Client: My target is the molybdopterin synthase sulfur carrier subunit from Cellvibrionales: MSKVRLKFFGYLSDLSEEVPTVLTAKTPIHIRSKLAIKFPELACELHSPSILLAVNKVIVQWDEPLVAGDEVAFLPPVTGG

My starting minibinder has 67 residues: PNVTQEELDFALETLPRSERKLRNGEYKRMSPATARSKIKAARRYIKGLEAQLPRQELERRAQGQHQ

The predicted pose of the binder on its target:
């Protein structure tokens, strides 16, 4: 398992205030599962199909294999207001 | 800098990298159709962020990109 950095944007940032900025995980799916233990509201929001997932500033799928030092970013859906 | 500024900066770097990957046929685990859909969503996301930023800040970013 690889130590990766987490970034949460938009309203996800508000839900992630207490989340560690570094987490050990194999894939973004694994990150979401780990977050569900302590941060169930955040994890629930991360199941939305509208979340954009980026690893090292490249849009990827939730099954993307992670390596140590990767930056995993979660971008929220656009709200219509 | 505020959170919206950091989000836009991140998205403006991420979109062209992802577009290049799609254009070059380098997405292997994601179908081209799915990648195109996600890239379209990222463009919409950038437009949404731009609508939230003050005009002052948007001008500053445009100047920095064109140097």
């Amino acid at each position: 398992m690889s130590k990766v950095r987490l970034k949460f944007f938009g309203y996800l940032s508000d839900l992630s205030e207490e989340v560690p900025t570094v987490l050990t995980a194999k894939t973004p799916i694994h990150i979401r599962s780990k977050l569900a233990i302590k941060f169930p509201e955040l994890a629930c929001e991360l199941h939305s199909p509208s979340i954009l997932l980026a690893v090292n500033k490249v849009i990827v799928q939730w099954d993307e294999p992670l390596v140590a030092g990767d930056e995993v970013a979660f971008l929220p859906p656009v709200t219509g207001g | 800098p505020n959170v919206t500024q950091e989000e836009l900066d991140f998205a403006l770097e991420t979109l062209p990298r992802s577009e290049r990957k799609l254009r070059n046929g380098e997405y292997k685990r994601m179908s081209p159709a799915t990648a195109r859909s996600k890239i379209k969503a990222a463009r919409r996301y950038i437009k949404g962020l731009e609508a939230q930023l003050p005009r002052q800040e948007l001008e500053r970013r445009a100047q920095g990109q064109h140097q």

Where does it sit?

Consultant: Its first helix lies across target Phe9, Leu75 and Lys57 through Ile59. A loop reaches toward target Glu64, and the second helix covers target Leu52 and Val78. Every structure and outcome here is a computed prediction, with nothing measured experimentally.

Client: Is Ala11 to Tyr predicted to strengthen or weaken binding?

Consultant: Neither; predicted binding stays about the same. Tyr11 reaches target Leu52 and Leu75, which alanine misses, but binder Tyr45 loses the latter, perhaps cancelling the gain.

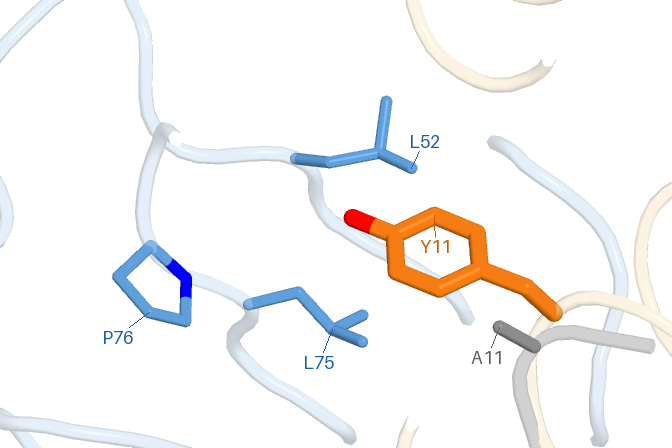
Ala11 to Tyr, with the old side chain gray, the new orange, and target Leu52, Leu75 and Pro76 blue. Throughout, dashed lines are the polar contacts of just the one model drawn; the text counts only contacts that most of the models share.

Client: Is the effect of Glu7 to Arg with Phe10 to Trp positive, negative, or null?

Consultant: Negative, as modelled. Both first-helix positions keep their contacts, and Trp10 adds a hydrogen bond to target Glu71, so the contacts leave the decline unexplained.

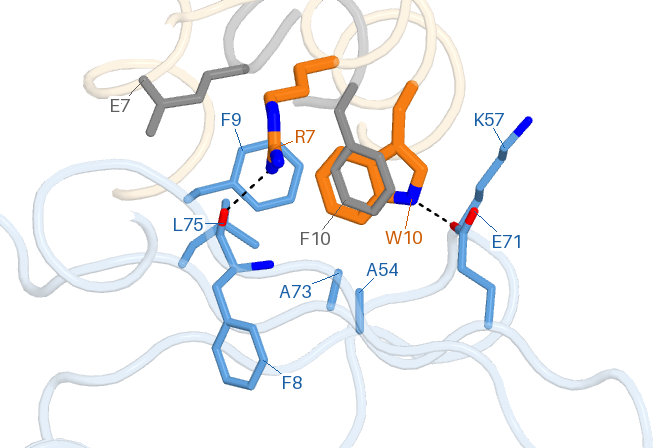
Phe10 to Trp and Glu7 to Arg, with target Phe9 and Glu71.

Client: Would Ala41 to Arg make a stronger or weaker binder?

Consultant: Neither; predicted binding is comparable. From the second helix, arginine hydrogen-bonds to the backbone of target Pro49 and Ser50, but immobilizing it may offset that benefit.

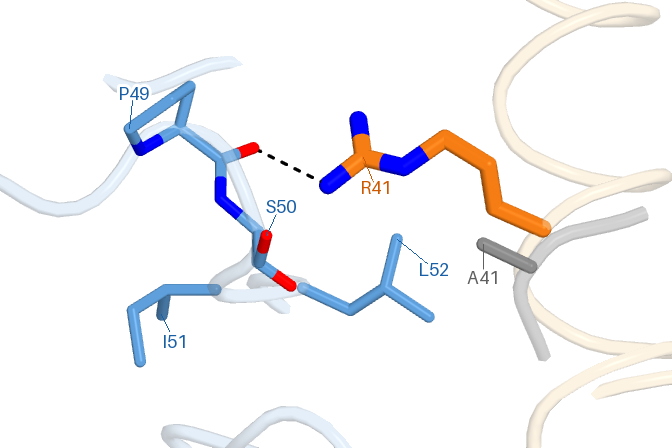
Ala41 to Arg, with target Pro49, Ser50 and Leu52.

Client: Do Thr14 to Tyr, Met30 to His and Lys38 to Trp strengthen or weaken binding?

Consultant: They are predicted to weaken it greatly. The original residues line target Lys57 through Gln61. Bulky rings may not fit there, but the variant cannot be placed reliably, so the cause is uncertain.

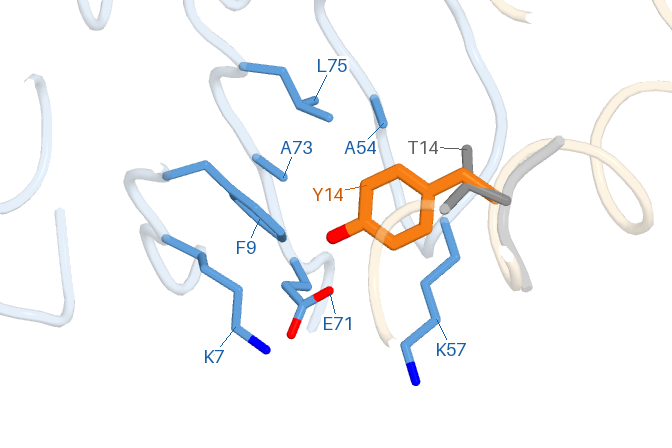
Thr14 to Tyr, with target Phe9, Ala54 and Lys57.

Client: What is the effect of Tyr27 to Ile on affinity?

Consultant: Negative, by prediction. This loop tyrosine rests against target Val58 and hydrogen-bonds to the backbone of target Ile59. Isoleucine, shorter and without a hydroxyl, keeps neither contact.

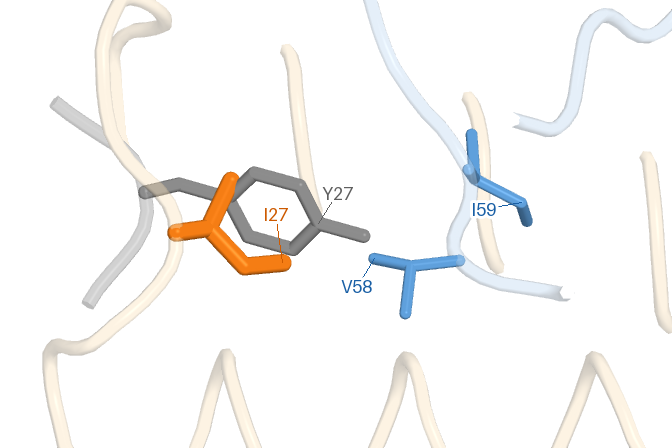
Tyr27 to Ile, with target Val58 and Ile59.

Client: Stronger or weaker with Thr14 to Gln, Lys38 to Met and Ile39 to Phe?

Consultant: Much weaker, as computed. The original residues sit along target Lys57 through Ile59. No dependable arrangement emerges for the variant, and no single substitution can be blamed.

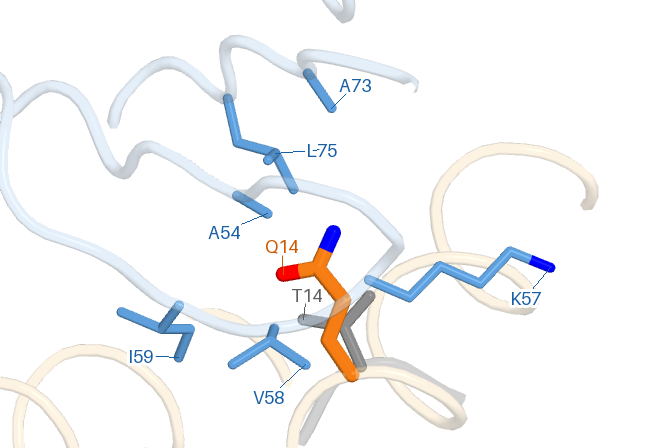
Thr14 to Gln, with target Lys57, Val58 and Ile59.

Client: Does Arg29 to Leu with Arg44 to Lys strengthen or weaken binding?

Consultant: Neither, in the prediction. Leu29 gives up a salt bridge to target Glu64 but still touches target Pro65, suggesting the bridge is dispensable. Position 44 loses only a glancing contact.

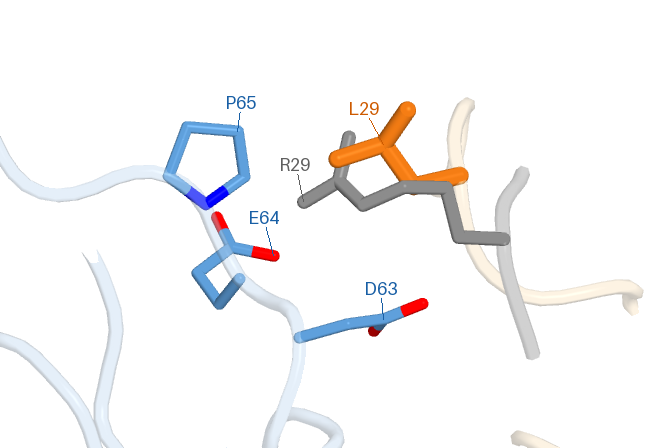
Arg29 to Leu, with target Glu64 and Pro65.

Client: Is Arg17 to Glu positive, negative, or null?

Consultant: Negative for predicted affinity. Arg17 lies against target Lys57, which glutamate only grazes, and binder Thr14 loses target Val58. Packing seems to matter more here than opposite charge.

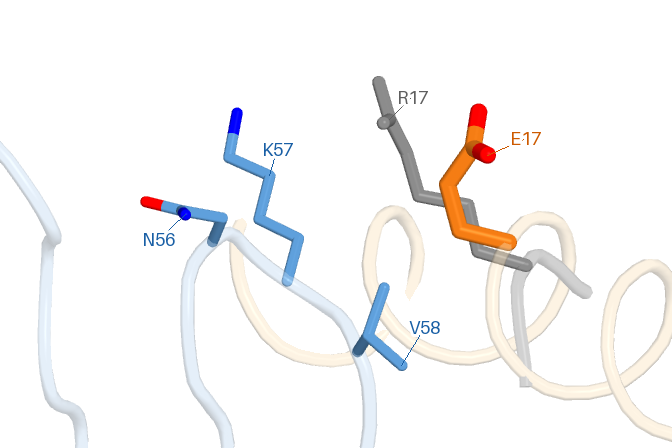
Arg17 to Glu, with target Lys57 and Val58.

Client: Would Thr14 to Val with Ala41 to Met be stronger or weaker?

Consultant: Stronger, as predicted, and this becomes the parent sequence. Val14 keeps target Lys57 and trades target Val58 for Ala54 and Ile59, while Met41 reaches target Ser50. Replacing threonine's hydroxyl with a methyl plausibly suits that nonpolar patch, though either substitution could be responsible.

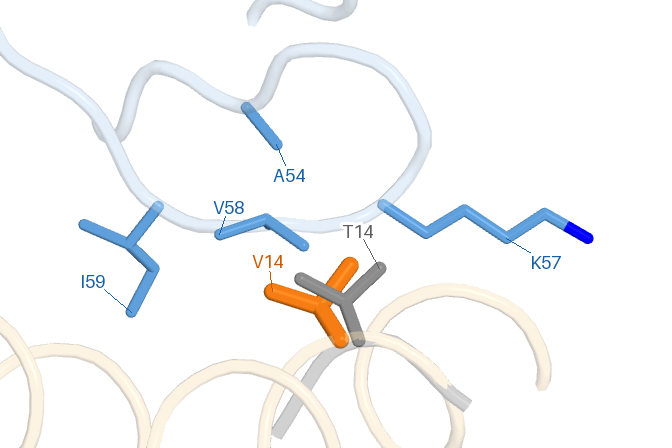
Thr14 to Val, with target Ala54, Lys57 and Ile59.

Client: Do Val3 to Thr, Phe10 to Ile and Arg17 to Val strengthen or weaken binding?

Consultant: They are predicted to weaken it. Phe10 spans target Phe9, Lys57, Ala73 and Leu75, whereas isoleucine reaches only the first. Val17 also largely withdraws from target Lys57, so both losses may contribute. Position 3 is peripheral.

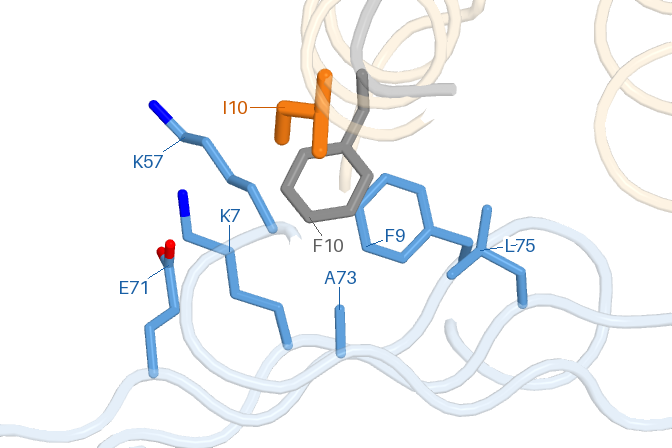
Phe10 to Ile, with target Phe9, Ala73 and Leu75.

Client: What is the effect of Met41 to Ala with Leu49 to Met?

Consultant: Null, as modelled. Ala41 loses target Ser50, while Met49 keeps target Val78. This hints that Val14 matters more than Met41, although Met49 could be compensating. The parent sequence stands.

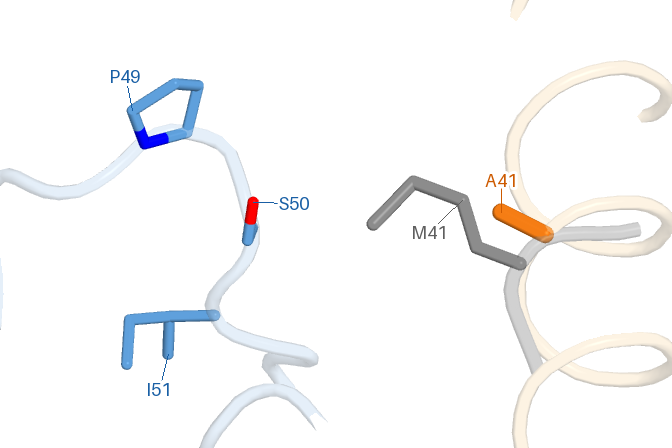
Met41 to Ala, with target Pro49 and Ser50.

Client: Stronger or weaker with Glu13 to Ser, Tyr27 to Gln and Met41 to Glu?

Consultant: Far weaker, by prediction. The binder loses its salt bridge to target Lys57, Tyr27's hydrogen bond to target Ile59, and Met41's packing against target Ser50. The earlier Tyr27 variant suggests that losing tyrosine is part of the cost.

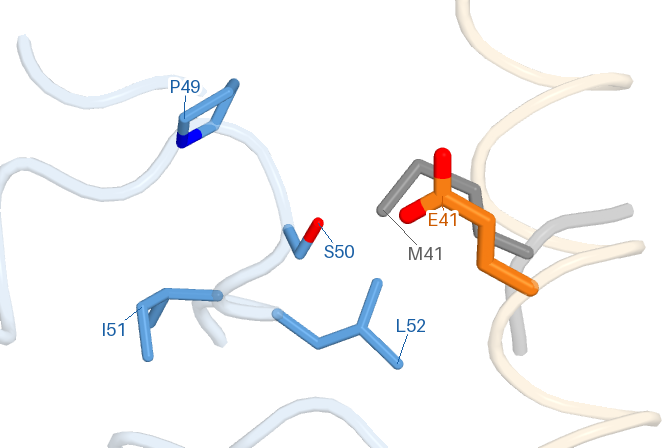
Met41 to Glu, with target Ser50 and Leu52.

Client: On the current parent sequence, does Ala11 to Tyr strengthen or weaken binding?

Consultant: It is predicted to strengthen it greatly, and Tyr11 joins the parent sequence. The ring again covers target Leu52 and Leu75, and now binder Lys38 also reaches that Leu52. Val14 and Met41 may let tyrosine settle better, though such similar contacts do not fully explain the different outcome.

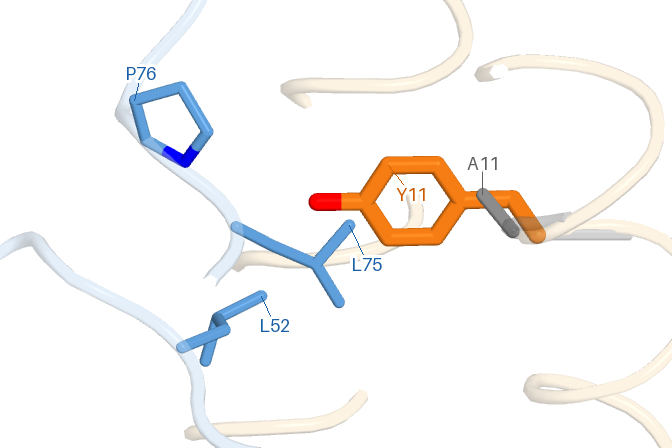
Ala11 to Tyr, with target Leu52, Leu75 and Pro76.

Client: Are Glu6 to Arg, Glu7 to Asp and Leu49 to Thr together positive, negative, or null?

Consultant: Negative, as computed. Arg6 gains hydrogen bonds to target Phe8 and Ser13, and Asp7 to target Gly10, but binder Tyr45 loses target Val78. The lost packing may outweigh the polar gains.

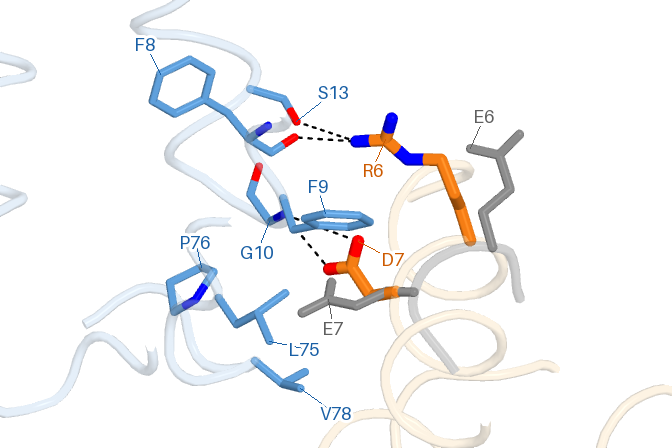
Glu7 to Asp and Glu6 to Arg, with target Phe8, Gly10 and Ser13.

Client: Would Val14 to Leu, Lys38 to Tyr and Ile39 to Leu be stronger or weaker?

Consultant: Neither; expected binding is comparable. Leu14 adds target Val58, Tyr38 adds target Gln61, and position 39 stays marginal. The larger side chains appear tolerated, without net benefit.

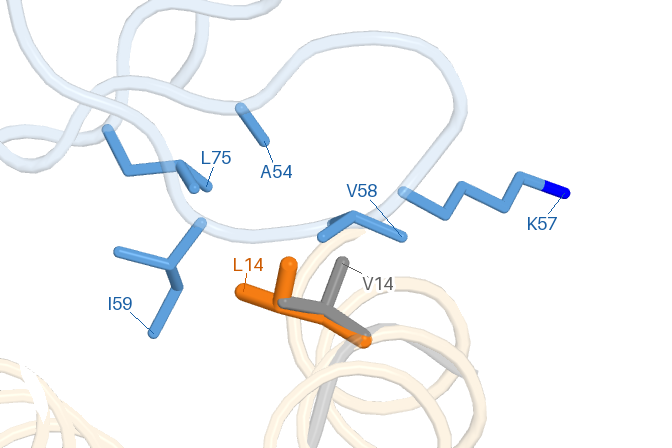
Val14 to Leu, with target Lys57, Val58 and Ile59.

Client: Does Leu49 to Val strengthen or weaken binding?

Consultant: It is predicted to weaken it sharply. Val49 still touches target Val78, but binder Tyr45 no longer does, as in the Thr49 variant. Short, beta-branched residues may support this helix less well than leucine or methionine.

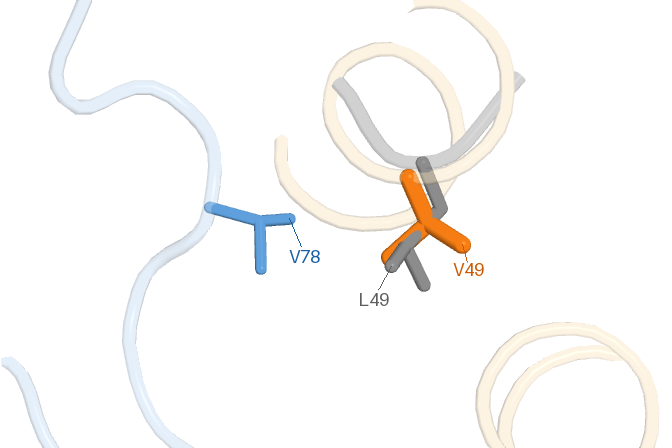
Leu49 to Val, with target Val78.

Client: What is the effect of Glu13 to Gln?

Consultant: Null for predicted affinity. Glutamine stays against target Lys57 without the salt bridge, so that charge pairing seems to add little.

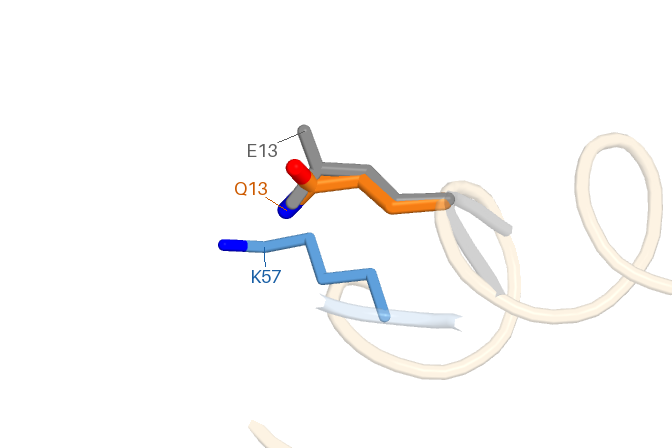
Glu13 to Gln, with target Lys57.

Client: Stronger or weaker with Glu7 to Phe and Arg29 to Glu?

Consultant: Weaker, as modelled. Phe7 adds target Leu75, Pro76 and Val78, but Glu29 puts a negative charge beside target Asp63, where arginine forms a salt bridge. Repulsion is plausible, since neutral Leu29 appears tolerated, though Phe7 could share the blame.

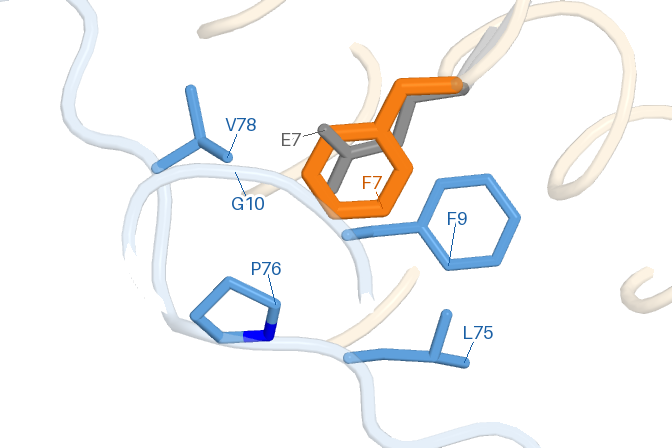
Glu7 to Phe, with target Phe9, Leu75, Pro76 and Val78.

Client: Do Pro1 to Ser, Pro16 to Ala and Pro54 to Ala strengthen or weaken binding?

Consultant: They are predicted to strengthen it, and all enter the parent sequence. None has a lasting target contact, before or after. Binder positions 16 and 54 lie in helices, which proline disrupts, so the fold may become steadier. Elsewhere, binder Glu7, Phe10 and Tyr11 gain contacts, while the Glu13 salt bridge goes. Binder Tyr45 also loses target Val78, so that loss alone cannot explain the earlier declines.

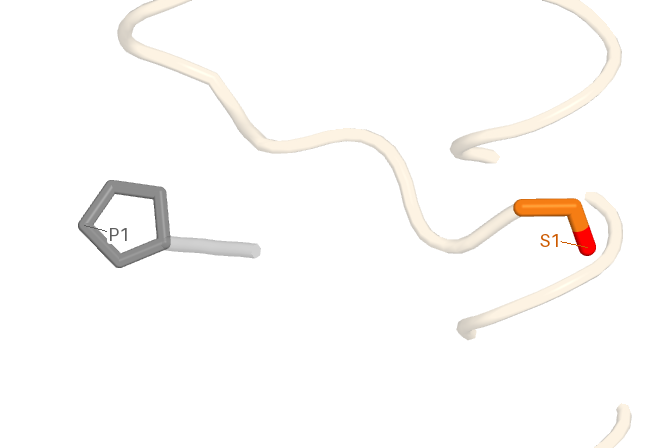
Pro1 to Ser, with the old binder laid onto the new pose and no target residue close enough to draw.

Client: Which design is best overall?

Consultant: That last variant, predicted to bind far better than the start. It carries Ser1, Tyr11, Val14, Ala16, Met41 and Ala54: SNVTQEELDFYLEVLARSERKLRNGEYKRMSPATARSKIKMARRYIKGLEAQLARQELERRAQGQHQ

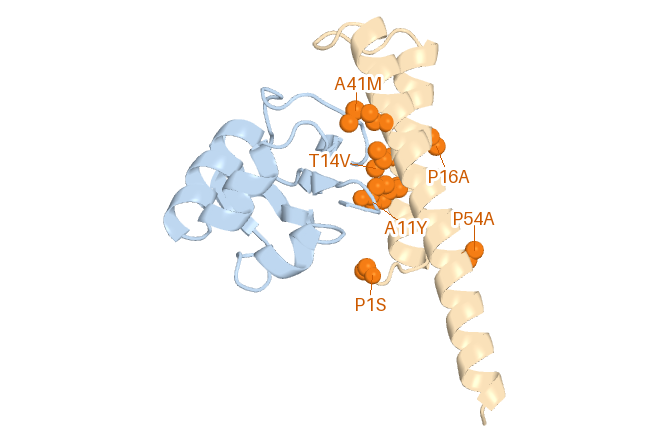
The final complex, with the target pale blue, the binder pale orange, and side chains that differ from the start as orange spheres.

Client: What does this target want from a binder?

Consultant: The predictions favor a nonpolar face on the first helix: Phe10 and Tyr11 over target Phe9 and Leu75, and valine or leucine at 14 against target Ile59. Tyr11 pays off only in the sequence carrying Val14 and Met41. They also favor Arg17 along target Lys57, Tyr27 bonding to the target's Ile59 backbone, leucine or methionine at 49 beside target Val78, and probably helices free of proline. Binder Ser18 and Tyr45 also sit in the interface, though no variant tests them.

The salt bridges from binder positions 13 and 29 look optional, and extra hydrogen bonds guarantee nothing. Avoid glutamate at 17, smaller replacements for Tyr27, and beta-branched residues at 49. Combined substitutions also argue, less firmly, against replacing Phe10 or Glu7, tyrosine or glutamine at 14, and a negative charge facing target Asp63.